The target is an acetyltransferase, a ribosomal protein N-acetylase.

Target sequence: MSITTPPPVIHTHRLLLRPVRADDLKVAQAIHGDPQTNRYNPKGPSSLETTSSHLFNWIEHWKNKGFGYWAVCDRQQPEKVLGFGGLQDALFGSRSGLNLYFRFAVEAWGKGYASEMVEAALDLAFRHLARNEVIGLVRPDNLPSRRTLERARMTVDGELDDVPGQPHSLLYSLSAERYLSPESFM

Starting minibinder sequence: NDDVGPEDTPEGLAALAAAIKKIFNKAARKLRALGKDITNESYRKQNREMSRDLRKFFDKHPGFSQRVQVDGYATLIDLLLELKEELEAQ

None of these binders has been made or assayed; their structures and binding effects are all predictions.

## Y73W+L81P

The first mutant changes two residues in binder helix 3: Y73, which rests against target L48, E49 and S52, and L81, which meets target F56, I59 and K63. Predicted affinity decreases sharply, and the starting design remains the baseline. No reliable bound arrangement emerges. Proline may disrupt the helix and tryptophan may fit poorly, but their effects are not separated here.

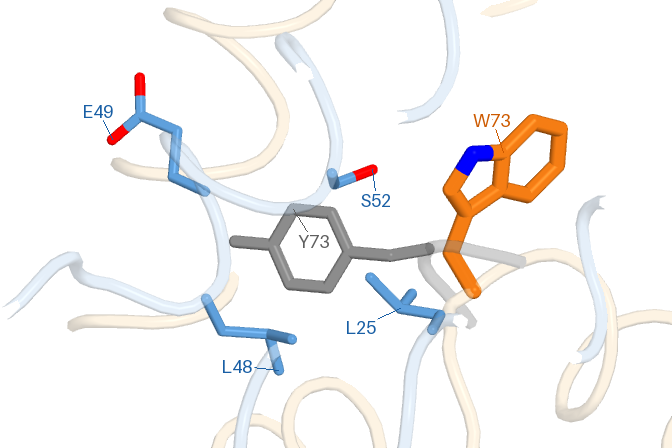
Y73W overlaid on the earlier pose near target L25, L48, E49 and S52, with the old side chain gray, the new one orange and target residues blue. In every panel, a dashed line is a polar contact in that particular model; the text counts only contacts that most of the models share.

## V70I

Binder V70, in helix 3, lies against target L25, K26 and L48. Isoleucine is expected to enhance affinity, and this mutant becomes the baseline. I70 touches the same residues, so its extra carbon probably fills this largely nonpolar patch more completely.

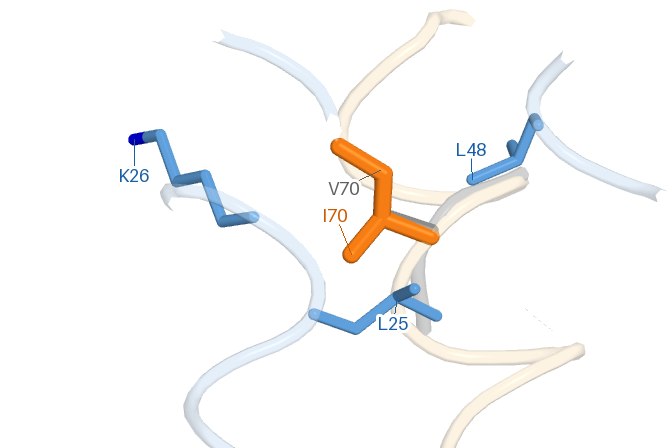
V70I beside target L25, K26 and L48.

## R48M+Y73E

R48 in binder helix 2 grazes target S53, while Y73 covers target L48, E49 and S52. The double mutant is predicted to bind far worse and is dropped. It cannot be placed confidently on the target. Glutamate removes an aromatic surface and could repel target E49, although R48M may also contribute.

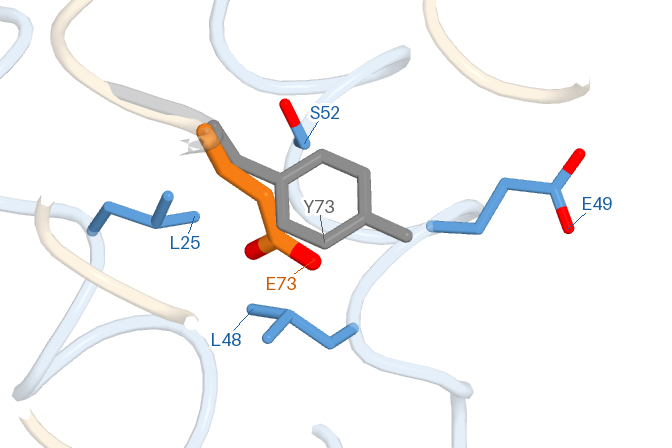
Y73E overlaid on the earlier pose, with target L25, L48, E49 and S52.

## H61Y

H61 sits in a binder loop without lasting target contact. With tyrosine there, predicted affinity decreases, so histidine stays. Y61 also has no stable partner on the target, and the contacts do not explain the loss.

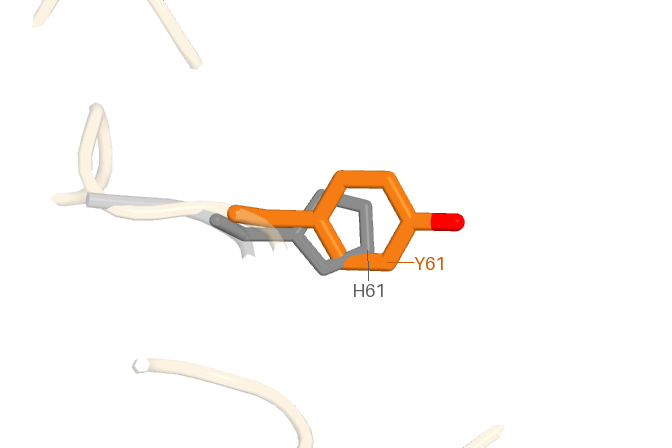
H61Y, with no target residue close enough to show.

## P6A

Binder P6 is another loop residue that does not engage the target. Alanine leaves predicted affinity essentially unchanged and is not adopted. A6 is equally uninvolved in the interface, which probably explains the tolerance.

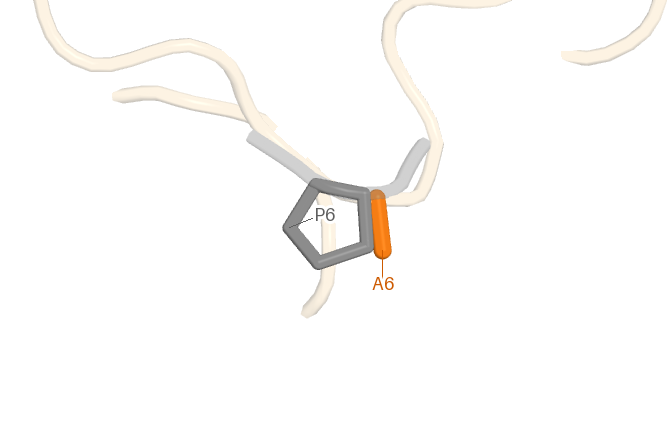
P6A, with no target residue nearby.

## Y73W

This swap revisits binder Y73 alone, where it meets target L48, E49 and S52. The mutant is expected to be a much weaker binder and is discarded. W73 keeps those contacts and hydrogen-bonds to target S52, and the backbone of binder R52 gains a hydrogen bond to target E49. However, binder N47 loses its bond to the target S53 backbone, suggesting that the larger ring disturbs the neighboring fit.

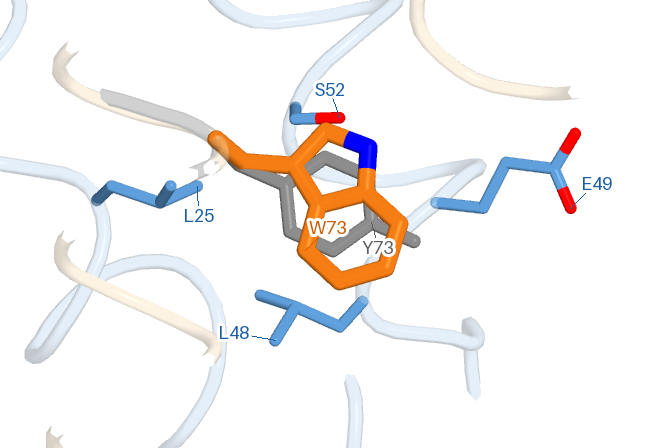
Y73W among target L25, L48, E49 and S52.

## R48K

Binder R48, at the fringe of target S53, now becomes lysine. Predicted affinity increases, and R48K joins V70I in the baseline. K48 retains both the positive charge and the marginal contact, so the interface offers no clear reason for the gain.

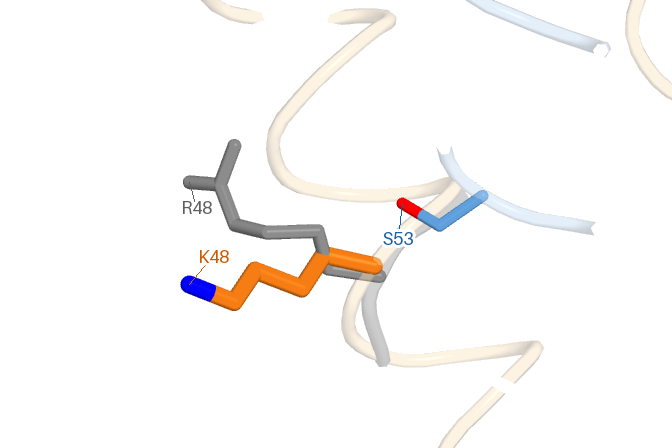
R48K beside target S53.

## Y43M+N47L

In binder helix 2, Y43 and N47 both lean on target F56, and N47 also hydrogen-bonds to the backbone and side chain of target S53. Together the swaps are expected to reduce affinity greatly, and neither is kept. Both new residues still touch F56, but the S53 bonds vanish. Binder R44 loses its salt bridge to target E60 and binder I77 its contact with target L55, though binder A74 reaches target L25. Lost polar bonds and lost aromatic packing may both matter.

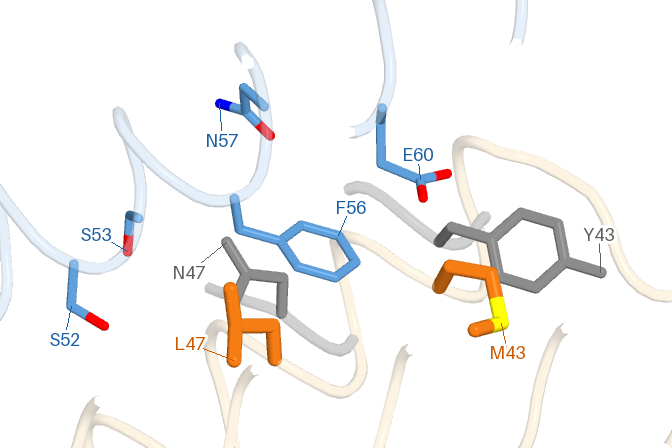
Y43M+N47L with target S52, S53, F56, N57 and E60.

## D78E

D78, in binder helix 3, only brushes target A22. The glutamate mutant is predicted to bind about equally well, and the baseline stands. The longer side chain settles against A22, but this small peripheral contact apparently adds little.

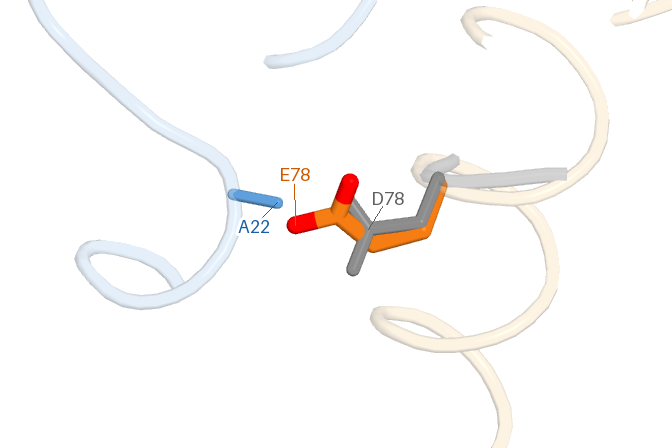
D78E beside target A22.

## R44F

R44 in binder helix 2 lies along target N57 and forms a salt bridge with target E60. Predicted affinity decreases steeply with phenylalanine, which is rejected. F44 finds no stable contact, the binder shifts, and its N40 and N47 lose their hydrogen bonds to target N64 and S53. A rigid, bulky ring may be more disruptive here than the missing charge.

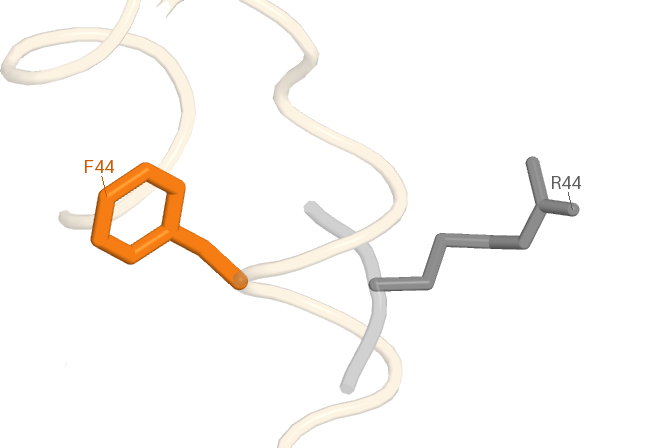
R44F, with the old binder overlaid on the new pose and no target residue within range.

## N40Q

Binder N40, also in helix 2, hydrogen-bonds to target N64. The glutamine mutant is predicted to bind far worse and is set aside. Q40 has no lasting target contact, and the binder moves, losing its Y43 contact with target F56 and its R44 bridge to target E60. Because the amide is preserved, the extra length is the likely problem.

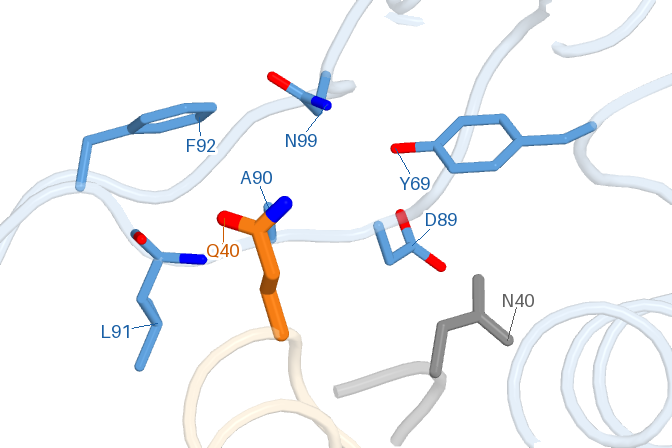
N40Q, with the old binder overlaid on the new pose near target Y69, D89, A90, L91, F92 and N99.

## P6A+N47H

This mutant pairs the noncontacting loop swap P6A with histidine at binder N47, the partner of target S53 and F56. It is expected to be a weaker binder and is not retained. H47 contacts target S52, S53 and F56 without the former hydrogen bonds. The binder R52 backbone bonds to target E49, while binder I77 loses contact with target S52. Since P6A alone is neutral, the histidine probably accounts for the loss, perhaps by leaving those bonds unreplaced.

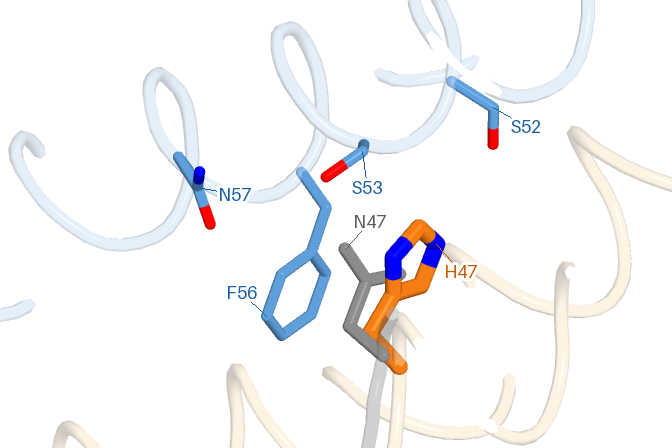
N47H with target S52, S53, F56 and N57.

## K48T

Binder K48 makes only glancing contact with target S53. Threonine is expected to reduce affinity, so lysine remains. T48 touches S53 just as lightly, leaving the contacts uninformative, although a β-branched residue may suit the helix less well.

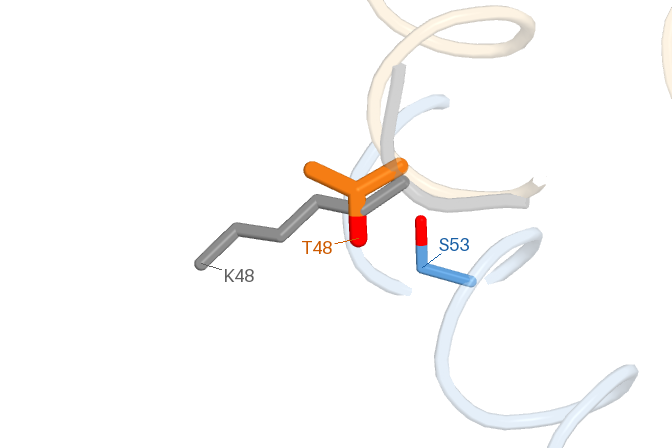
K48T beside target S53.

## R55M

R55, in binder helix 2, rests against target E49 and forms a salt bridge with it. Methionine produces a large decrease in predicted affinity and is not kept. M55 still touches E49, and binder R44 and S51 gain packing against target E60 and E49, respectively. These additions apparently cannot replace the charge pair.

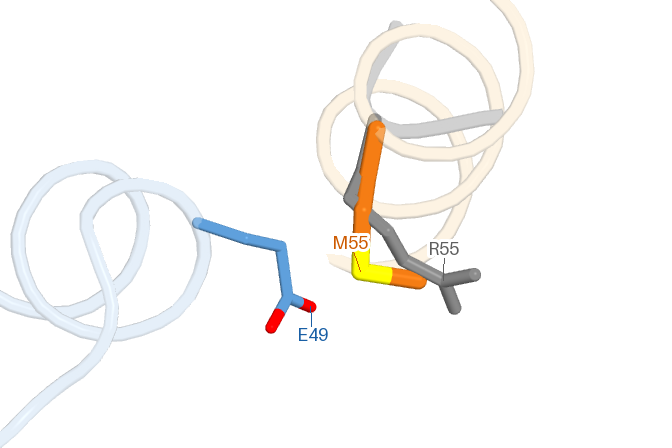
R55M beside target E49.

## N40D+N47Y

Two binder asparagines change together: N40, which bonds to target N64, and N47, which bonds to target S53 and touches F56. The mutant is predicted to bind better, and both swaps enter the baseline. D40 preserves the N64 bond despite lying near the like charge of target E60. Y47 spreads over target S52, S53 and F56 and hydrogen-bonds to S52, while the binder R52 backbone bonds to target E49. Tyrosine's combination of packing and polar bonding plausibly helps, but neither swap is tested alone.

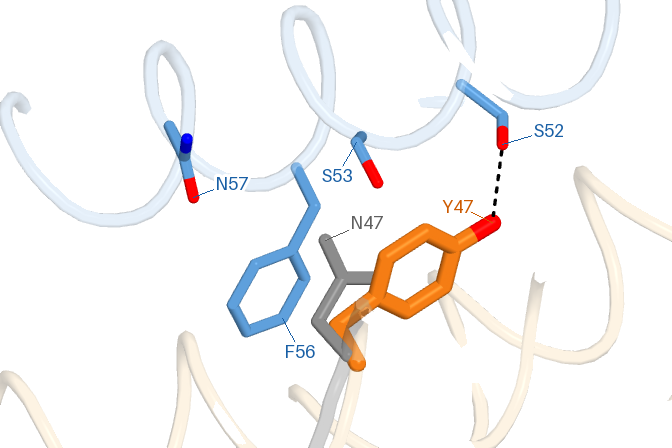
N47Y with target S52, S53, F56 and N57.

## I70K+A74G

In binder helix 3, I70 nestles among target L25, K26 and L48, and A74 skims target A22 and L25. This pair of swaps is expected to reduce affinity severely, leaving the baseline as it is. No dependable complex is predicted. Lysine would bring charge into a nonpolar patch beside target K26, and glycine may loosen the helix; either could be responsible.

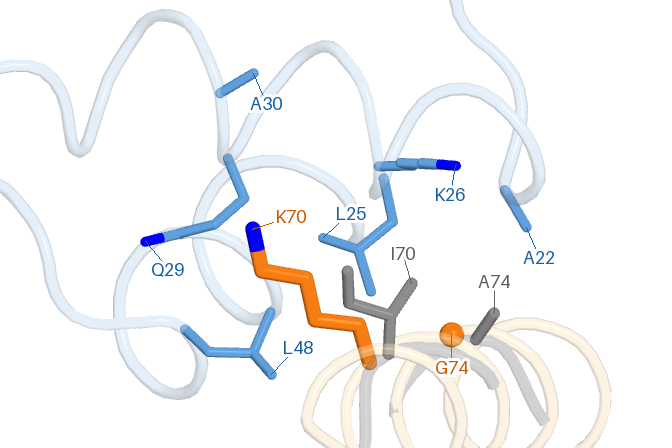
I70K+A74G overlaid on the earlier pose, with target A22, L25, K26, Q29, A30 and L48.

## R44G

Glycine removes the binder R44 side chain, which contacts target N57 and pairs with target E60. Predicted affinity holds roughly steady, and arginine is retained. G44 merely grazes target F56, N57 and E60, while binder D40 loses both its bond to target N64 and its unfavorable proximity to E60. The salt bridge seems dispensable in this background, perhaps because relieved repulsion offsets the losses.

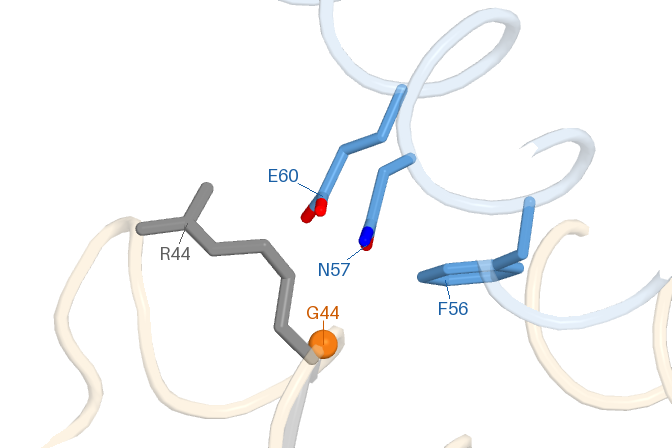
R44G with target F56, N57 and E60.

## D78S

Binder D78, in light contact with target A22, becomes serine. The mutant is expected to bind about as well as the baseline and is not adopted. S78 touches A22 just as faintly, consistent with a peripheral position that depends little on charge.

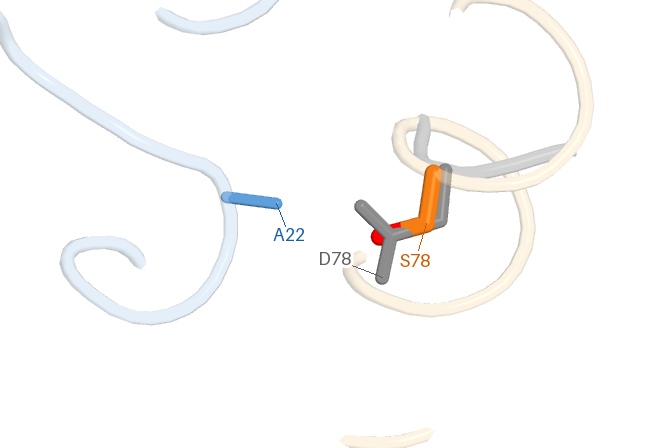
D78S beside target A22.

## The resulting design and its interface

The best design carries N40D+N47Y+R48K+V70I. It has a confidently modelled interface and is expected to be a much stronger binder than the starting design.

Final sequence: NDDVGPEDTPEGLAALAAAIKKIFNKAARKLRALGKDITDESYRKQYKEMSRDLRKFFDKHPGFSQRVQIDGYATLIDLLLELKEELEAQ

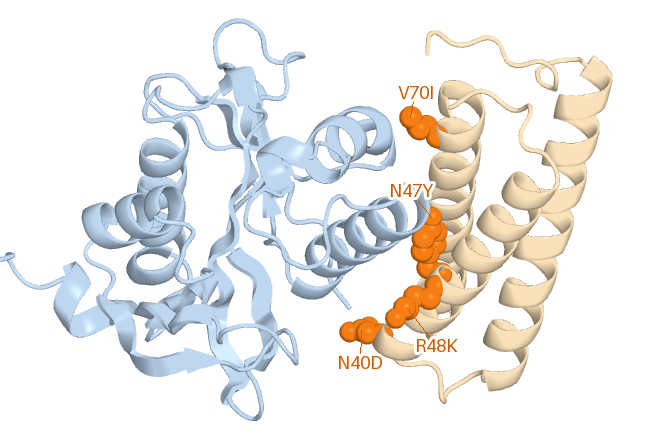
The final complex, with the target pale blue, the binder pale orange and side chains that differ from the start shown as orange spheres.

The predictions favor a nonpolar and aromatic core on binder helices 2 and 3. Binder Y43, Y47, I77, L80 and L81 surround target F56, although I77 and L80 are never varied. Isoleucine is preferred to valine at binder position 70, against target L25, K26 and L48, and tyrosine to tryptophan at 73. Position 47 appears to suit a side chain that both packs and hydrogen-bonds, with tyrosine favored in combination with D40.

Around this core, the predictions favor binder R55 opposite target E49, a short hydrogen-bonding residue at 40 facing target N64, and lysine at 48. Binder K84, also unvaried, engages target E60 and N64. Binder position 78 tolerates glutamate or serine, and 44 tolerates glycine in the final background. The predictions argue against added bulk at 73, phenylalanine at 44, a longer amide at 40, threonine at 48, loss of charge at 55 and tyrosine at 61. Less certainly, because the evidence comes from paired swaps, they also disfavor charges at 70 or 73 and proline or glycine on the contact face of helix 3.